Student: The target is phage tail protein X, with this sequence: MRRVRSIAGDSVNLLLYRELECCDDASEQALWLLNPGLAEWGPVLPAGVWVALPEVDLKPVAPAPVSAWD

The starting antibody Fv is: VH: EVQLVESGGGLVQPGRSLRLSCTASGFTLKNTLMSWVRQAPGKGLEWVAEIILVGVFLHTEYAESVKGRFTISRDDSKSIVYLQMNSLRTEDTALYYCTRTEPHHIIETVILTFYMDVWGKGTTVTVSS VL: DIQMTQSPSSVSASVGDRVTITCRASQSIDYNLNWYQQKPGKAPKLLIYAANRLQSGVPSRFSGSGSGTDFTLTISSLQPEDFASYFCQQDESDRATFGGGTKVEME

Folding the sequences together gives this model.
């Protein structure tokens, strides 16, 4: 399972955007479920916290990125 | 009570296929990392494969020795994890355990650990001519 | 994959003895090491996770130490139920690996 270290000041959204180039609600929810207890660090992570990542590269087409037109 | 029960083992000839089942009770498979670990007769433990479904995101991984021959899968409605074993070899002969893995953040040492906290009793696969 | 070298492969001991088992990783795994106990004919059971943390219900005579590449499991005063095989396992990488095991048997 893919794992990365946080940078000081990371939020979950910043980490997801930096590592997976996505930060939608589904990816954020999956990250929280995959990392039980991560919330004990608070909303802003210190440097060096290991975070398991969801495999977003195989994201289903049905929830395709909604352009501003959907 | 959390339990894992493996089934589907047996005696098969090399080159044949077999499918193992792991029935889980006392918890749901969703958001839970499940693995197969095998133990050859009189030998140590070897991790084989893992699977987790988190939301819509599926993750699988395989030991190099079985990659391309084995497929791990799941049926959440039946609470079953499967291991499809194709192109079986004599070196695949082992007792196959199903395990549950818990990810934990250890604040004091700043690590993420994945230990196997629940084990089934195993099912025996014998690959022999 | 990370190789786990466990020693000794077996040890003969008596009730009351102090038993030490070592595990060495081929590269640093930080504190990402677990210890399992396996009694004959039974499934493995988790004893210690994160190198030095006892799983719930594990007697305090068991302890773990080390970080990086060198790790130790110690049984401070061996009891009759402790005759079993012991395995280390790293969980630092995406592919878990186990040590070869140590059989603790009666003298």

Tutor: Every structure and change in binding we discuss is a computed prediction, with no laboratory measurement behind it.

Student: Numbering sequentially along each chain, with HC and LC marking the antibody's heavy and light chains, what does HC Leu58Tyr do?

Tutor: Predicted affinity is essentially unchanged, so the starting design remains the incumbent, our best so far. In CDR-H2, the leucine only grazes target Glu55, and the tyrosine only grazes target Glu55 and Asp57. Neither engages the surface much.

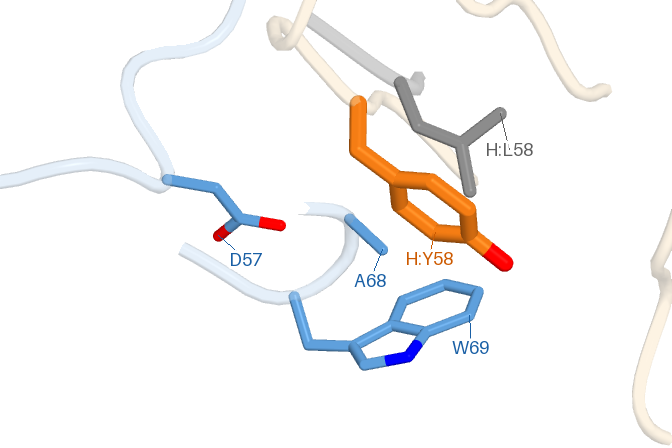
HC Leu58Tyr is shown with the old side chain in gray, the new one in orange and target Asp57, Ala68 and Trp69 in blue. Here and below, any dashes link polar atoms that lie close in one sampled model; some don't hold up in repeat predictions, and the text doesn't count them.

Student: What about HC His105Val together with HC Leu112Val?

Tutor: Computed binding goes down. In the incumbent's CDR-H3, HC His105 lies against target Asn35 and Leu38 and hydrogen-bonds to Asn35 and the Trp50 backbone, while HC Leu112 rests on target Trp50 and Ala52. Valine is shorter than either and has no polar group, but this mutant cannot be placed reliably on the target, and we cannot divide the blame.

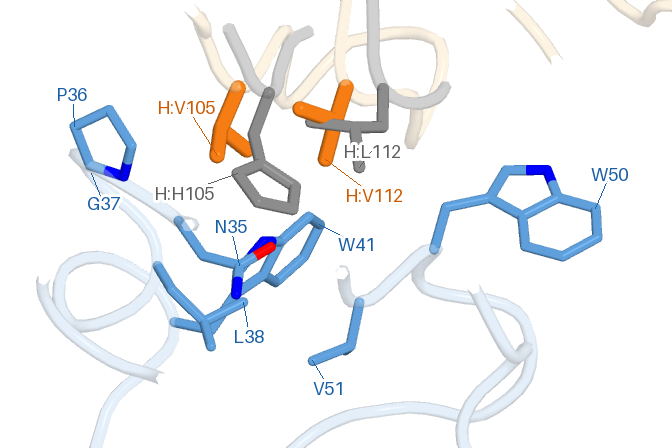
HC His105Val and HC Leu112Val are shown with target residues including Asn35, Leu38 and Trp50.

Student: And HC Leu112Lys alone?

Tutor: The modelled interaction gets weaker. The mutant's binding position is uncertain, so I can only infer that a charged, flexible side chain suits the nonpolar patch at target Trp50 and Ala52 less well than leucine.

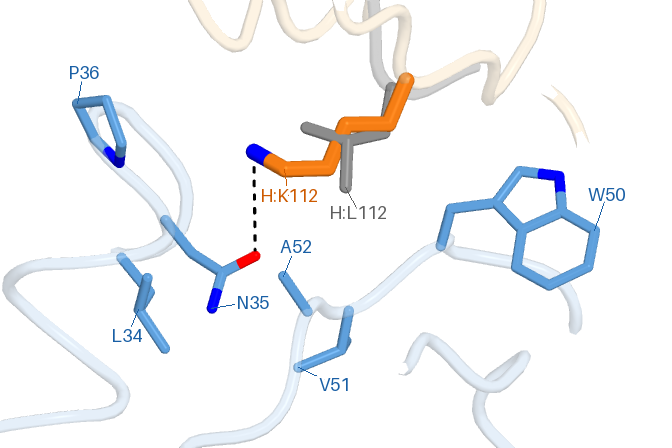
HC Leu112Lys appears with target residues including Asn35, Trp50 and Ala52.

Student: How does HC Asn31Leu with HC Leu112Val fare?

Tutor: The pair is predicted to destabilize the complex. HC Asn31, in CDR-H1, touches target Leu33 in the incumbent. Leucine might seem a natural partner there, but no dependable structure emerges, and either mutation could be responsible.

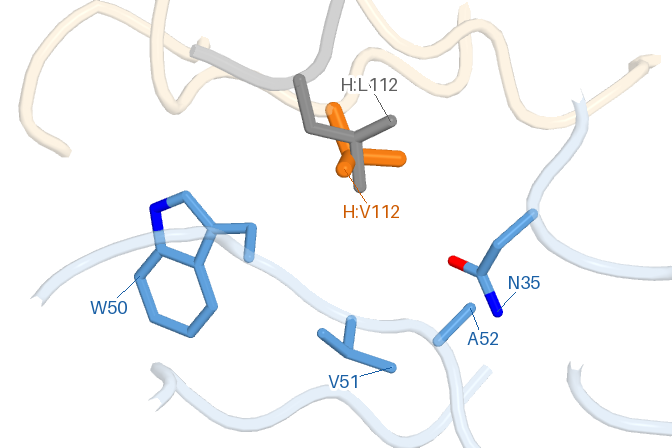
HC Leu112Val is drawn with target Asn35, Trp50, Val51 and Ala52.

Student: What happens with HC Val110Gly?

Tutor: Predicted affinity increases greatly, and this mutant becomes the incumbent. The CDR-H3 valine sits against target Trp41 and Val49. Glycine gives up that packing and forms a backbone-to-backbone hydrogen bond with target Trp50. Meanwhile, HC His105 gains contact with target Trp41 and loses its hydrogen bond to target Asn35. Removing the side chain may let this version of the loop settle closer to the target's strand.

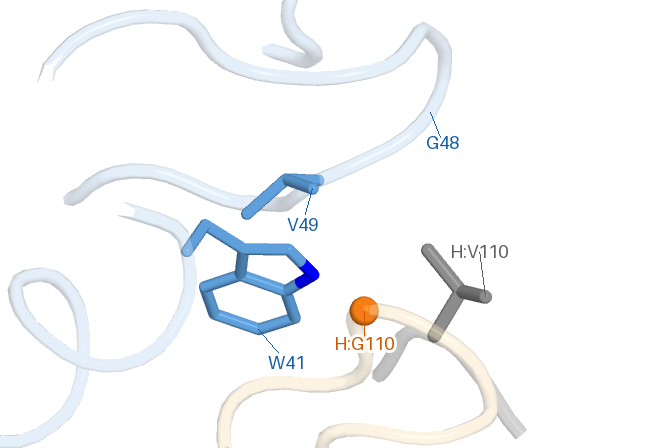
HC Val110Gly is shown with target Trp41, Gly48 and Val49.

Student: On that background, what does HC Asn31Trp do?

Tutor: The modelled interface deteriorates sharply. Asparagine contacts target Leu33, whereas the tryptophan mutant has no trustworthy placement. Both mutants with a larger hydrophobic residue here lose ground, which may reflect a preference for something small and polar, though only this one isolates the position.

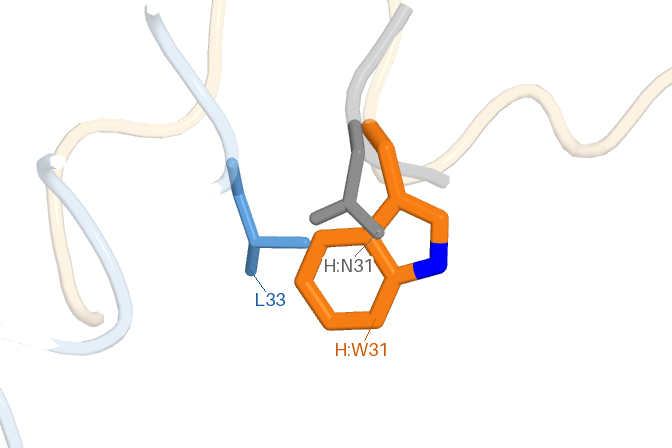
HC Asn31Trp is overlaid on the incumbent's pose, with target Leu33 drawn.

Student: And HC Leu112Ile?

Tutor: Predicted affinity decreases. Leucine presses against target Trp50, while isoleucine only skims target Leu34, Asn35, Trp50 and Ala52. HC Ile111 picks up contact with that tryptophan, but HC His105 leaves target Trp41. Isoleucine, like valine, branches close to the backbone, so shape appears to matter here as well as hydrophobicity.

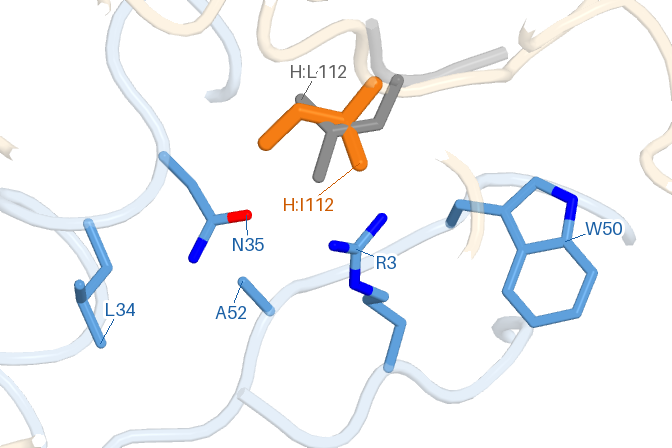
HC Leu112Ile appears with target Arg3, Leu34, Asn35, Trp50 and Ala52.

Student: What about HC Leu58Phe?

Tutor: Computed binding goes down steeply. The incumbent's leucine merely brushes target Val56, Asp57 and Lys59, and the mutant's arrangement on the target is unresolved. These contacts do not explain the loss, especially as tyrosine is tolerated in the starting design.

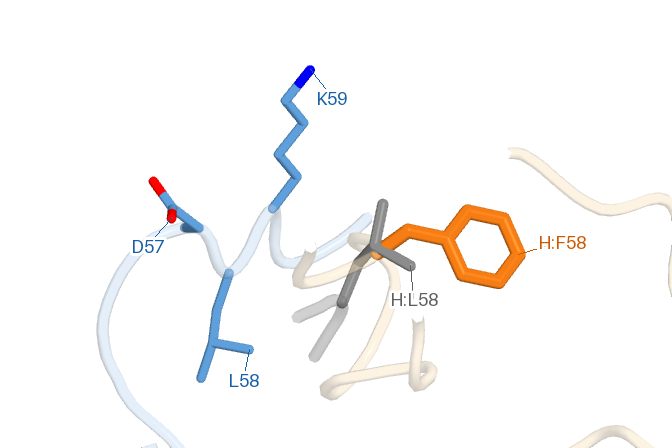
HC Leu58Phe is overlaid on the incumbent's pose, with target Asp57, Leu58 and Lys59.

Student: Suppose we combine HC Val54Ile and HC Leu112His?

Tutor: The modelled interaction gets much weaker. At HC position 54 in CDR-H2, isoleucine keeps valine's contacts with the target's helical Ala30, Leu33 and Leu34. The histidine retains leucine's contact with target Trp50, adds packing against target Arg3, Asn35 and Ala52, and hydrogen-bonds to Arg3 and the Leu34 backbone. LC Asp91 and LC Glu92 even gain salt bridges to target Arg3, although HC His105 loses its packing against target Asn35. Burying polar groups may cost more than the new bonds repay, but the contacts give no clear explanation, and neither mutation is isolated.

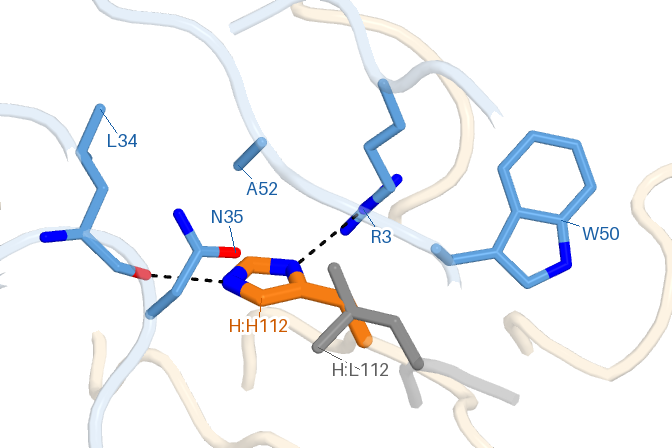
HC Leu112His is drawn with target Arg3, Leu34, Asn35, Trp50 and Ala52.

Student: How does HC Phe57Tyr fare?

Tutor: It is predicted to stabilize the complex, and it joins HC Gly110 in the incumbent. This CDR-H2 ring stays against target Ala26, Ser27, Ala30 and Pro54, while exchanging contact with target Leu58 for Glu55 and Val56. Nearby, HC His59 now touches and hydrogen-bonds to target Glu55. Tyrosine plausibly preserves the aromatic fit against the helix while offering a more polar edge to the adjoining target loop.

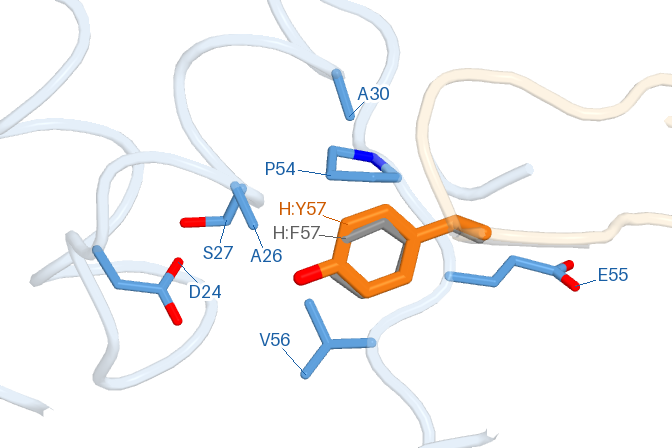
HC Phe57Tyr is shown with target residues including Ala26, Ser27, Ala30, Pro54 and Glu55.

Student: What about HC His104Gln with HC Gly110Val?

Tutor: The modelled interface improves, and both mutations are carried forward. HC His104 has no consistent target contact, whereas glutamine hydrogen-bonds to the backbone of target Pro36. HC His105 also gains hydrogen bonds to target Asn35 and the Pro36 backbone, while letting go of target Trp41 and Trp50. The restored valine trades glycine's backbone bond for packing against target Trp41 and Val49.

So glycine's earlier advantage may depend on the rest of CDR-H3, which here leans more on the target loop around Pro36. Without a mutant combining HC Gln104 and HC Gly110, the credit belongs to the pair.

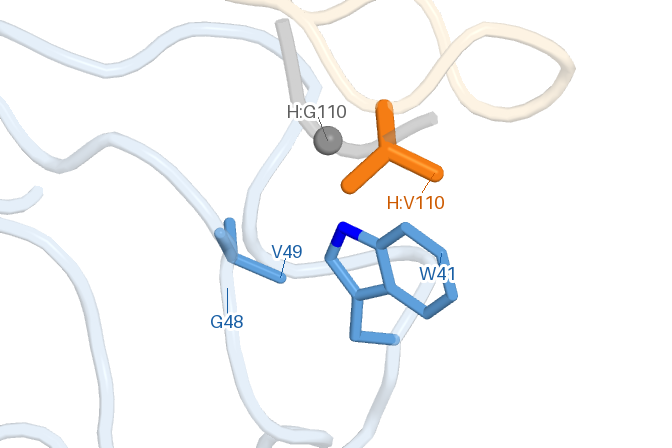
HC Gly110Val appears with target Trp41, Gly48 and Val49.

Student: What does LC Glu92Ala do?

Tutor: Computed binding holds about level, and the incumbent keeps glutamate. Either residue at this CDR-L3 position hydrogen-bonds to target Arg3 through its own backbone, which probably explains why trimming the side chain matters little.

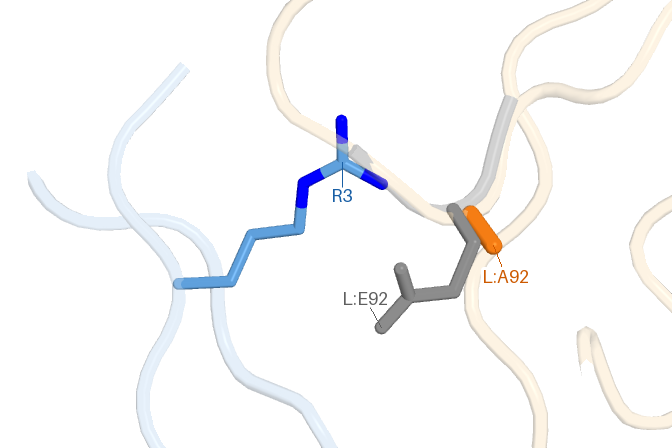
LC Glu92Ala is drawn with target Arg3.

Student: And HC Glu50Tyr?

Tutor: Predicted affinity decreases greatly. The CDR-H2 glutamate scarcely reaches target Met1, while tyrosine lies against it and hydrogen-bonds to its backbone. However, HC Leu33 loses contact with target Met1, HC Gln104 loses its bond to target Pro36, and HC Leu112 leaves target Ala52. The bulky ring seems to make its contacts at the expense of the wider fit.

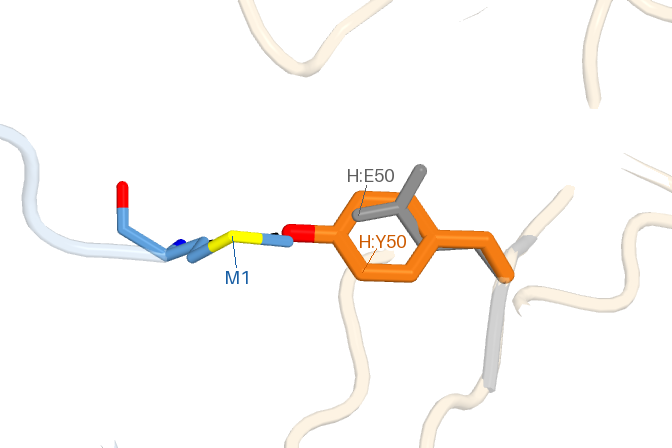
HC Glu50Tyr is shown with target Met1.

Student: What happens with HC Gln104Tyr?

Tutor: This is predicted to destabilize the complex severely. Glutamine's hydrogen bond to the target Pro36 backbone disappears, and tyrosine, like the original histidine, finds no lasting contact. A flexible amide apparently reaches that backbone more readily than either ring.

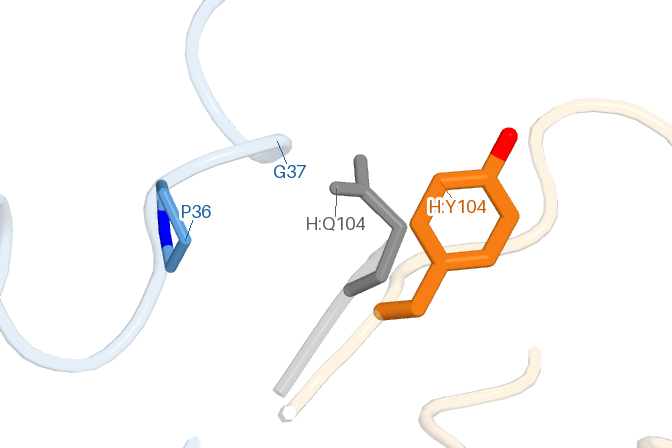
HC Gln104Tyr appears with target Pro36 and Gly37.

Student: How about HC His105Asn?

Tutor: The modelled interaction gets far weaker. Histidine nestles against target Asn35, Gly37 and Leu38, hydrogen-bonding to Asn35 and, backbone to backbone, to Pro36. Asparagine keeps only the Gly37 packing and bonds instead to the backbones of target Leu38 and Trp50. HC Gln104 also loses its bond to target Pro36. Histidine's combination of a flat ring and polar nitrogens may hold this stretch in a way that neither asparagine nor valine can.

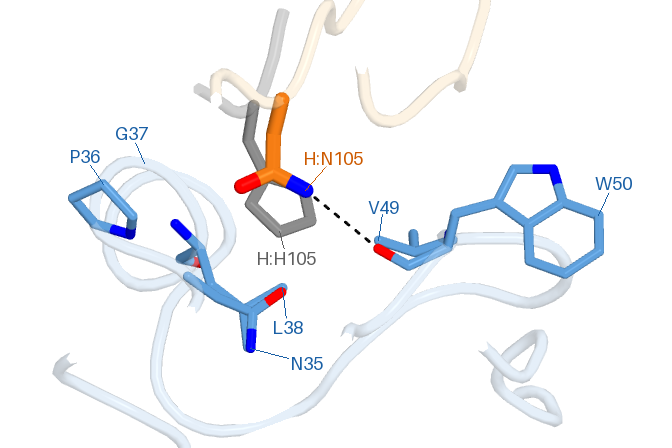
HC His105Asn is drawn with target residues including Asn35, Pro36, Gly37, Leu38 and Trp50.

Student: Which design comes out best overall?

Tutor: The one carrying HC Phe57Tyr and HC His104Gln, with HC position 110 back at its starting valine. Its predicted affinity is far higher than the starting design's, and its interface is modelled with confidence. Its sequence is: VH: EVQLVESGGGLVQPGRSLRLSCTASGFTLKNTLMSWVRQAPGKGLEWVAEIILVGVYLHTEYAESVKGRFTISRDDSKSIVYLQMNSLRTEDTALYYCTRTEPQHIIETVILTFYMDVWGKGTTVTVSS VL: DIQMTQSPSSVSASVGDRVTITCRASQSIDYNLNWYQQKPGKAPKLLIYAANRLQSGVPSRFSGSGSGTDFTLTISSLQPEDFASYFCQQDESDRATFGGGTKVEME

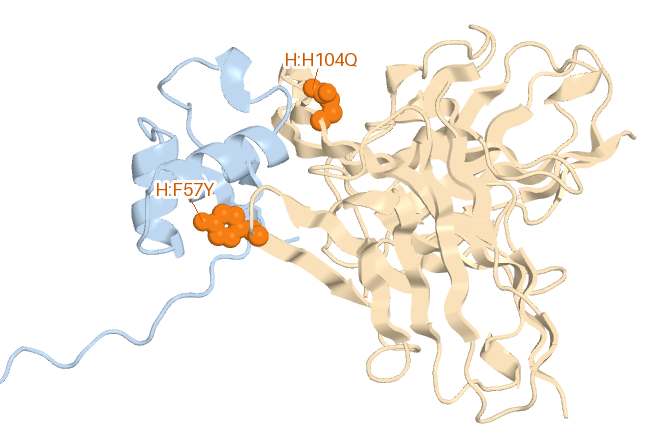
The whole complex is shown with the target in pale blue, the antibody in pale orange and the side chains from HC Phe57Tyr and HC His104Gln as orange spheres.

Student: What does this target want from a binder?

Tutor: The predictions favor hydrogen-bonding partners for the target loop around Asn35 and Pro36, namely a flexible amide at HC position 104 and histidine at HC position 105. They favor nonpolar side chains alongside, with HC Ile107 and HC Val110 on target Trp41, and HC Leu112 on target Ala52. Glycine is preferred at HC position 110 when HC position 104 is histidine.

The target helix around Ala30 takes the small hydrophobic HC Val54 and the aromatic HC Tyr57, while HC His59 bonds to target Glu55. At the target's N-terminus, LC residues 91 to 93 hold Arg3 through their backbones, and LC Asp94 supplies a salt bridge.

The predictions argue against tryptophan at HC position 31, tyrosine at HC positions 50 and 104, phenylalanine at HC position 58, smaller replacements for HC His105, and charge or branching near the backbone at HC position 112. They favor preserving the fit across the whole interface over simply adding contacts at one spot.